Student: A leucine sits between a lysine and a tyrosine on a helix of our target, Arabidopsis thaliana RNA polymerase II C-terminal domain phosphatase-like 3 (CPL3). What would a nanobody need to fit that surface?

Target: FASQKLSLVLDIDHTLLNSAKFNEVESRHEEILRKKEEQDREKPYRHLFRFLHMGMWTKLRPGIWNFLEKASKLYELHLYTMGNKLYATEMAKLLDPKGVLFNGRVISKGDDGDPLDGDERVPKSKDLEGVMGMESSVVIIDDSVRVWPQHKMNLIAVERYLYFPCSRRQFGLLGPSLLEL

Starting nanobody: EVQLVESGGGLVQPGGSLTLSCAASGFTFSSYWLAWYRQAPGKKRELVAGISYGGSTVYMDSVKGRFTISRDNAKNSVYLQMNSLRAEDTAVYYCATYEYPYRGETFDYWGQGTLVTVSS

Structure prediction before any mutation:
């Protein structure tokens, strides 16, 4: 009867992880990344991935594995990305290799835009339409307040996770990225 | 200038087959994610199949086992082989590419579409 969990909606990019395309990474950083990935592969919980089939590097936010384990005991977990379904599917596999955390609760908005309207090709906001349960029982973790015009009361805004130099430039930030430290 | 041009659409009977093609130009094809979307009259556009930079694929459930996406990087082309076609597959099919799909707010380019009609 009363064993329902609250829903936790998790943004992916810059919240749980940071990704960069191969062609956005300078040669000197690529060399560093390959060495770090080799060392990371020997650890029980990996945080740095080179996805040849995706053409990108992905760095998980520190503490992610412990967070997901604890959160799954308290909340019904949802992934919610402005990215497309192909990307969302691959990131869900990465974050949930045993398939026990999200159980298909993966929402992607990147396919919802109008392909023939330049300004409307990509969805501009998120909402809770695809999230089952009472809206008042949903918690949202996202680095972007702007994408949640309607559900700000549910939102816990987190500091943007920017590991790669290209990601810092995307947001207009100066100084070294976490990769460079 | 980046362009995606679809072809291969047409009228086909239920149970039939079609191959859709999308010719790409104006970008480094091998570094892009590619997808086929479709939109039926009065329906939302939906992802049909996607293929990553390295050839990994995803399919919507209703087409899995019937449709196959593939890419030919030498010809800058992506294909959708559609078998065992059904009336519900009737739609305009769009080729699309994603340079940066994990940013969530960027589609790179879309074609203008090719019509597939499945009717007796």

Tutor: That is target L86, numbering each chain sequentially rather than by an antibody scheme. Every structure and effect on binding we discuss is computed, not measured. Each variant comes from the best design so far, the parent.

Student: The starting nanobody has no reliable pose, so no contacts to read. What about Y100T+E105G+T106Y, in its CDR3 loop?

Tutor: It scores just as poorly, and the parent stays. Moving a tyrosine along the loop and removing an acid leaves the placement uncertain.

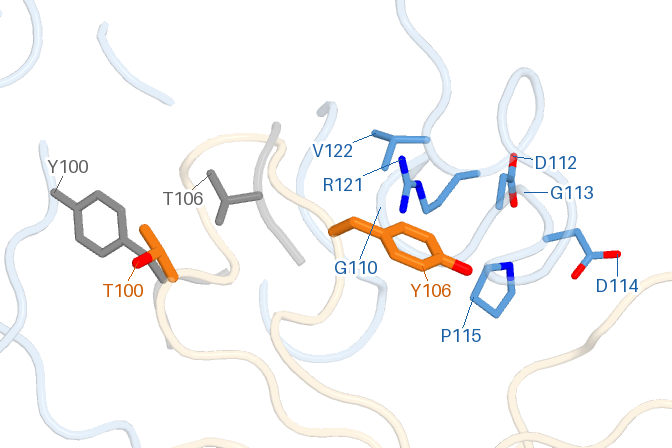
Binder T106Y and Y100T near target D112 and R121, with old side chains gray, new ones orange and target residues blue. In every panel, a dashed line is a polar contact in that particular model; the text counts only contacts that most of the models share.

Student: And Y100T+R103S+T106Y, removing the loop's arginine instead?

Tutor: Again level with the parent, with no dependable pose to interpret.

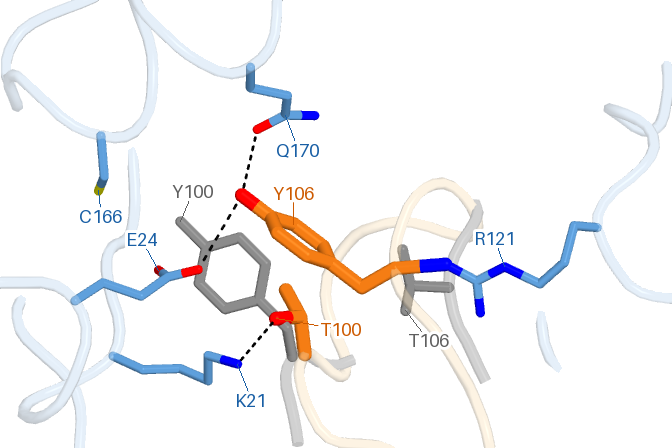
Binder T106Y and Y100T near target K21, E24 and R121, with the old binder overlaid on the new pose.

Student: P101S+R103G should loosen that loop. How does it fare?

Tutor: No differently. Added flexibility does not settle the nanobody here, so the starting design remains the parent.

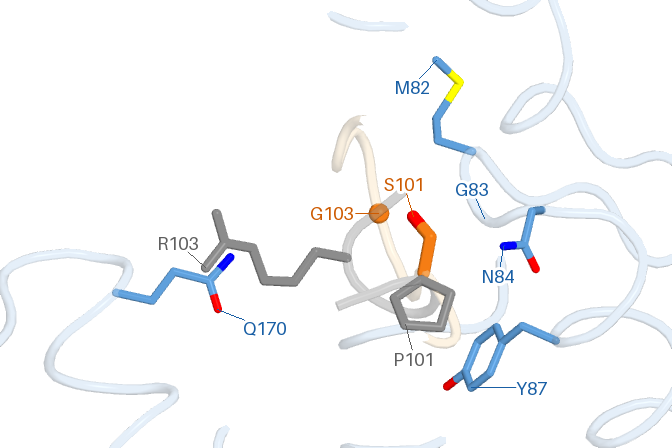
Binder P101S and R103G near target M82, N84 and Y87.

Student: What about S52Y+Y53S+R103G+E105G+F107T, spanning CDR2 and CDR3?

Tutor: It scores far above the parent and replaces it. A credible pose appears, with binder Y52 lying against target H53, M54, L86 and E90 and hydrogen bonding to E90 and the L86 backbone. Binder S53 bonds to the target's M54 backbone. Tyrosine plausibly suits this patch by offering a ring to its nonpolar residues and a hydroxyl to its polar groups. The changed CDR3 residues make little contact, but shedding bulk there may also matter, so no single change gets the credit.

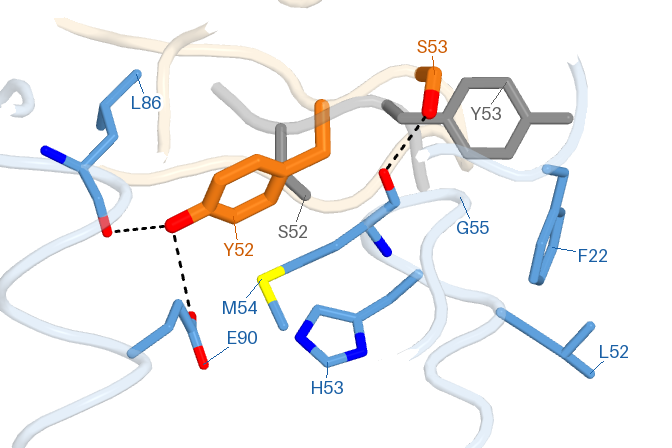
Binder Y53S and S52Y near target H53, M54, L86 and E90.

Student: In CDR3, Y100 now grazes target E24, and P101 shares a backbone hydrogen bond with target N84. What does Y100S+P101S do?

Tutor: It is predicted to destabilize the complex greatly and is dropped. The pose becomes unreliable, perhaps because two serines support this version of the loop poorly.

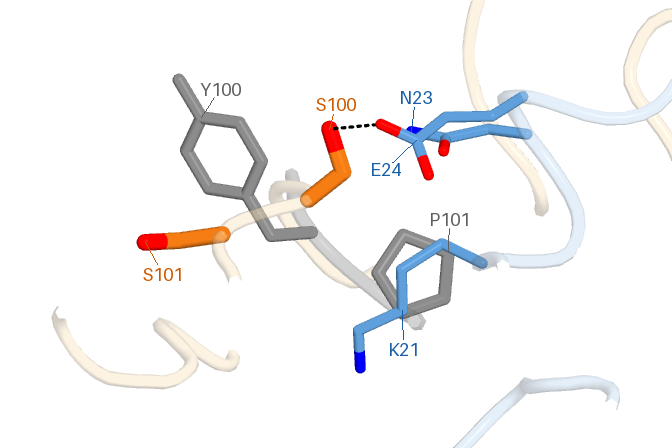
Binder Y100S and P101S near target K21, N23 and E24, with the old binder overlaid on the new pose.

Student: S31, in CDR1, hydrogen bonds to target N23, and the binder's G104 backbone to target Q170. How about S31D+P101S+G104E?

Tutor: That scores far below the parent, which stays. No trustworthy pose remains, so we cannot separate the effects of the new acids from the lost proline.

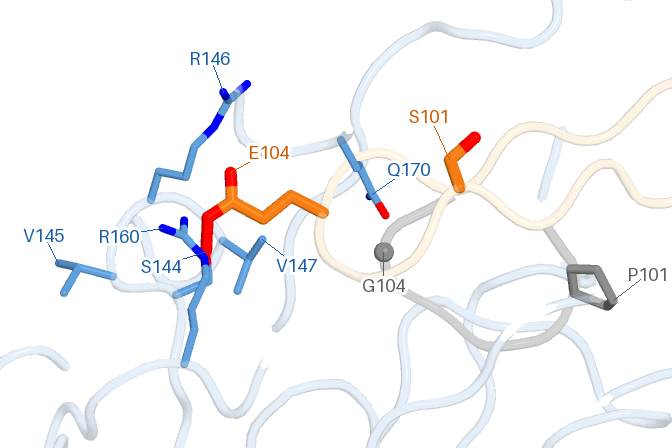
Binder G104E and P101S near target R146, R160 and Q170, with the old binder overlaid on the new pose.

Student: And Y100I alone, replacing the tyrosine that brushes target E24?

Tutor: It also falls far below the parent and is discarded. That faint contact does not explain losing the pose. The tyrosine may help shape this parent's loop.

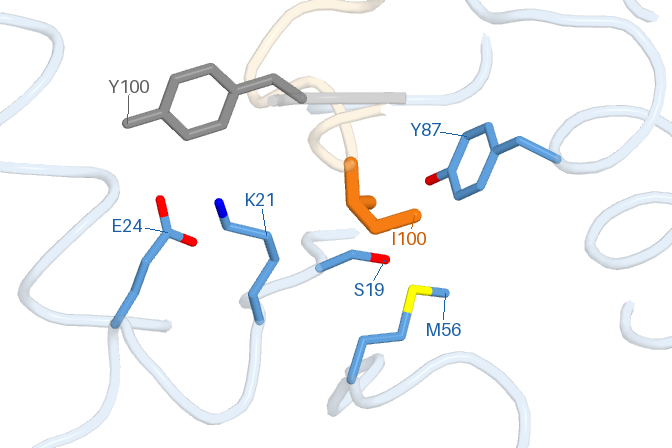
Binder Y100I near target K21, E24, M56 and Y87.

Student: V58, in CDR2, rests on target L86. What happens with V58Y+P101S+G104E?

Tutor: It is predicted to stabilize the complex and becomes the parent. Binder Y58 spreads over target K85, L86 and T89, suggesting that a ring covers this helix better. Binder S101 skims target Q170, while E104 meets target F171 but sits near the like charge of target D143. Binder Y100 gains target D13 and Y87, and S31 loses its bond to target N23.

Notice that P101S+G104E scores far below the same parent when joined by S31D instead. The accompanying change matters.

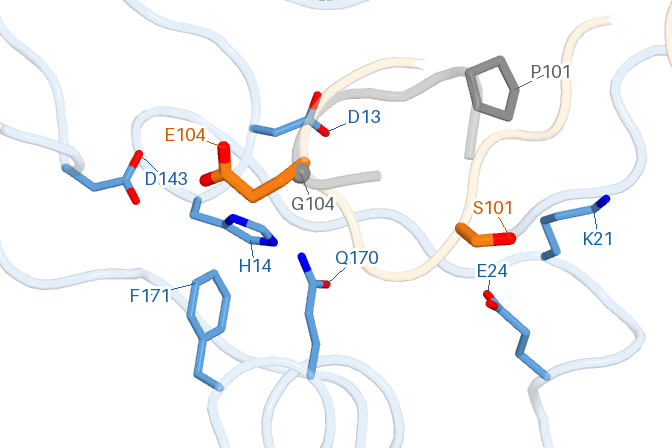
Binder G104E and P101S near target D143, Q170 and F171.

Student: Consider S31D+W33M+Y52F+E99D+G103H. W33, in CDR1, contacts target M54, M56, L86 and Y87 and bonds to the M54 backbone. Binder Y52 has its two hydrogen bonds, while S31, E99 and G103 touch the target only lightly.

Tutor: The prediction is a large destabilization, so the parent stands. The pose is no longer dependable. Losing the tryptophan ring and tyrosine hydroxyl is a plausible cause, though neither is tested alone.

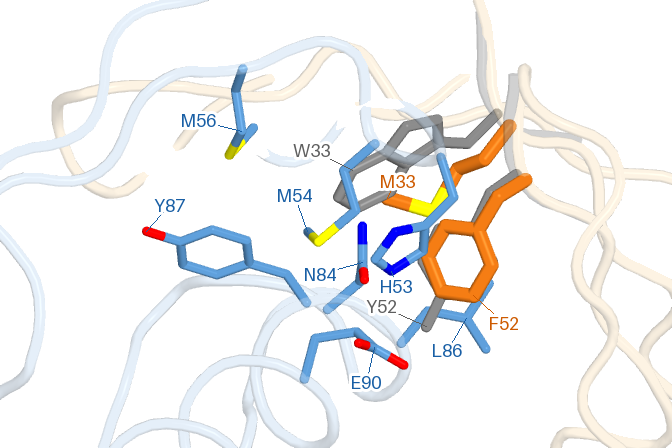
Binder Y52F and W33M near target M54, L86, Y87 and E90.

Student: What of S31E+T97R+Y98V+Y100S+T106Y? Binder S31 brushes target N23. In CDR3, T97 has no steady partner, Y98 leans on target N84, Y100 bonds to target D13 and Y87, and T106 to the target's M82 backbone.

Tutor: This scores far above the parent and takes over. The pose shifts. Binder E31 hydrogen bonds to target N23 and, through its backbone, target K21. Binder E99 gains a salt bridge with that lysine, and the G103 backbone bonds to target Y87, although binder E104 now approaches the acidic target D13.

Binder V98, S100 and Y106 make only glancing contacts, and R97 no steady one, so the gain probably reflects the new seating. In this setting, the tyrosine at 100 is dispensable.

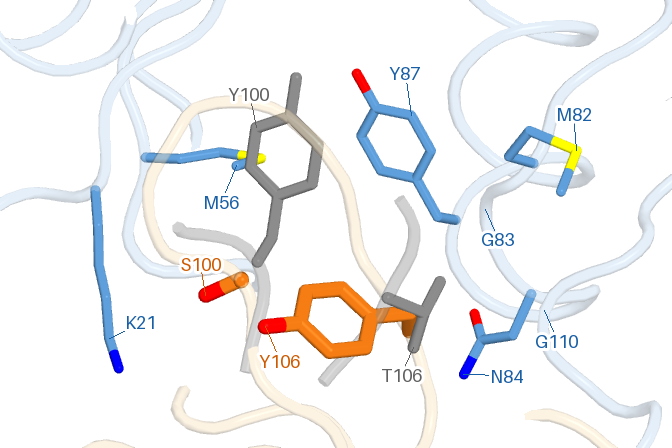
Binder Y100S and T106Y near target K21, M56, N84 and G110.

Student: With binder E31 bonded to target N23, and S53 to the target's M54 backbone, how does E31D+S53T compare?

Tutor: Slightly below the parent, so it is not kept. Binder T53 preserves its bond, but D31 loses target N23, perhaps because aspartate is shorter. Elsewhere, binder R45 gains a bond to the target's D111 backbone, and E104 loses one to target T81.

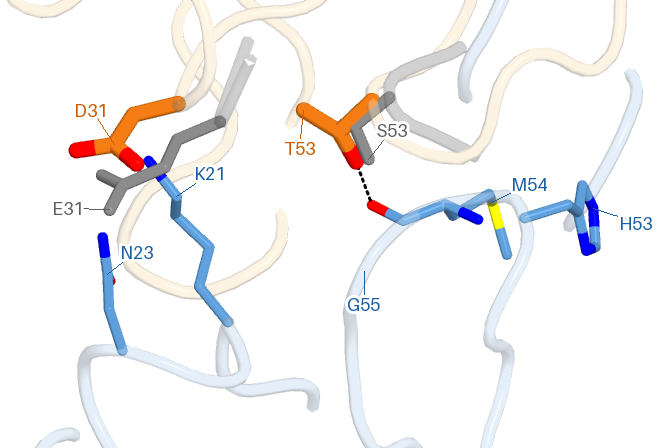
Binder S53T and E31D near target K21, N23 and M54.

Student: And Y58W+M60D+V98T+S100T+Y109V? Binder Y58 covers target L86 and T89, V98 grazes target N84 and L86, and S100 grazes target K21 and M56. Framework M60 and CDR3 Y109 lack lasting contacts.

Tutor: Together they are predicted to stabilize the complex, and they carry forward. Binder W58 lies on target K85 and L86, T98 hydrogen bonds to target N84, and T100 nestles against target M56. Threonine plausibly serves twice, adding a hydroxyl beside an amide and a methyl beside a methionine. Binder E104 also gains target M82 and G83, and Y106 gains target R121, so the credit belongs to the set.

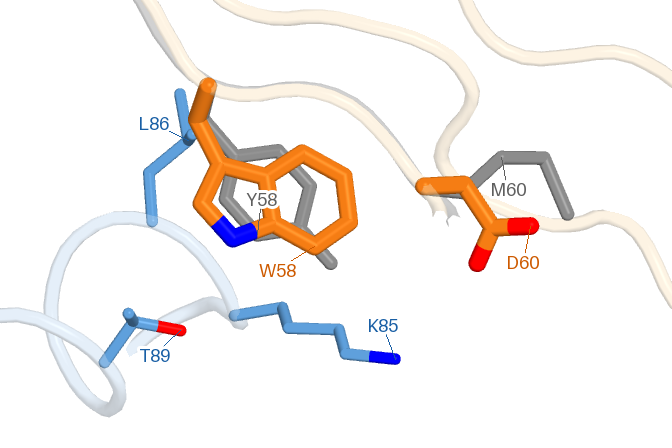
Binder Y58W and M60D with target K85, L86 and T89.

Student: Binder W33 and W58 both touch target L86, and G105 pairs backbone to backbone with target N84. What follows from W33L+W58Y+G105F?

Tutor: It scores far below the parent and is set aside, with no convincing pose. Tyrosine at 58 is tolerated in earlier parents, so suspicion falls on losing the W33 ring or crowding the backbone at 105.

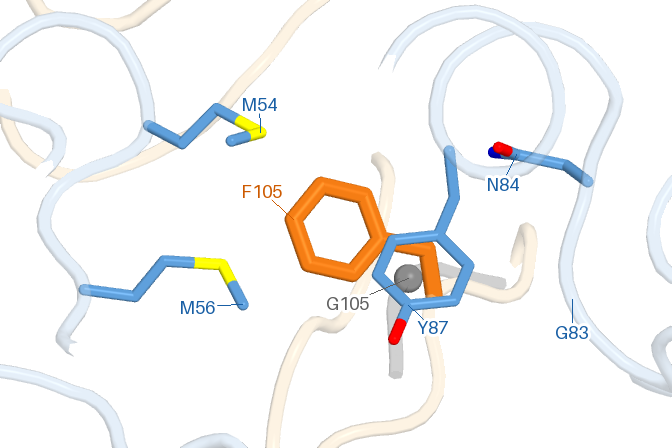
Binder G105F near target G83, N84 and Y87.

Student: In CDR2, Y52 bonds to target L86 and E90, S53 bonds to target M54, and S56 touches target H53. What about Y52I+S53Y+S56H?

Tutor: It is predicted to destabilize the complex slightly, leaving the parent in place. Binder I52 still touches target H53 and L86 but lacks the hydrogen bonds, and W33 loses its bond to target M54. Binder H56 stays on target H53, while Y53 covers target H53, M54 and G55 and adds a backbone bond. That coverage, with a new salt bridge from binder K44 to target D112, may offset much of the loss.

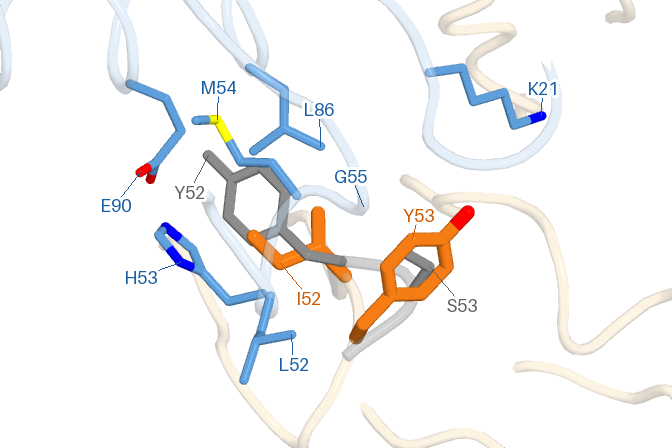
Binder Y52I and S53Y near target H53, M54, L86 and E90.

Student: Which design is best overall?

Tutor: The one produced by Y58W+M60D+V98T+S100T+Y109V. It scores far above the start, and its interface is predicted with confidence.

Final nanobody: EVQLVESGGGLVQPGGSLTLSCAASGFTFSEYWLAWYRQAPGKKRELVAGIYSGGSTWYDDSVKGRFTISRDNAKNSVYLQMNSLRAEDTAVYYCARTETSYGEGYTDVWGQGTLVTVSS

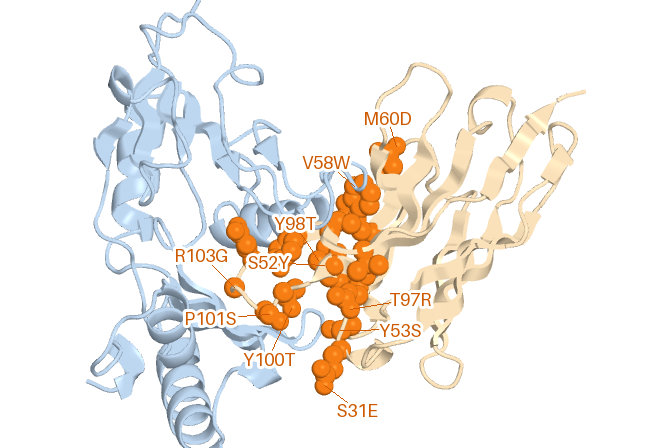
The whole final complex, with the target pale blue, the binder pale orange and side chains that differ from the start as orange spheres.

Student: So what does this target want from a binder?

Tutor: The predictions favor aromatic side chains around target L86: binder W33 and Y52, which also reach target M54 and supply hydrogen bonds, and a large ring at 58. A small hydroxyl side chain at binder 53 suits the target's M54 backbone.

They also favor glutamates at binder 31 and 99 for target N23 and K21, threonines at 98 and 107 for target N84, threonine at 100 for target M56, and tyrosine at 106 for target R121. Binder glycines 103 and 105 offer backbone bonds to target Y87 and N84.

They argue against replacing binder W33, enlarging those glycines or putting aspartate at 31, though each warning rests on combined changes. Binder position 100 depends on its setting, so judge any change there together with the rest of the loop.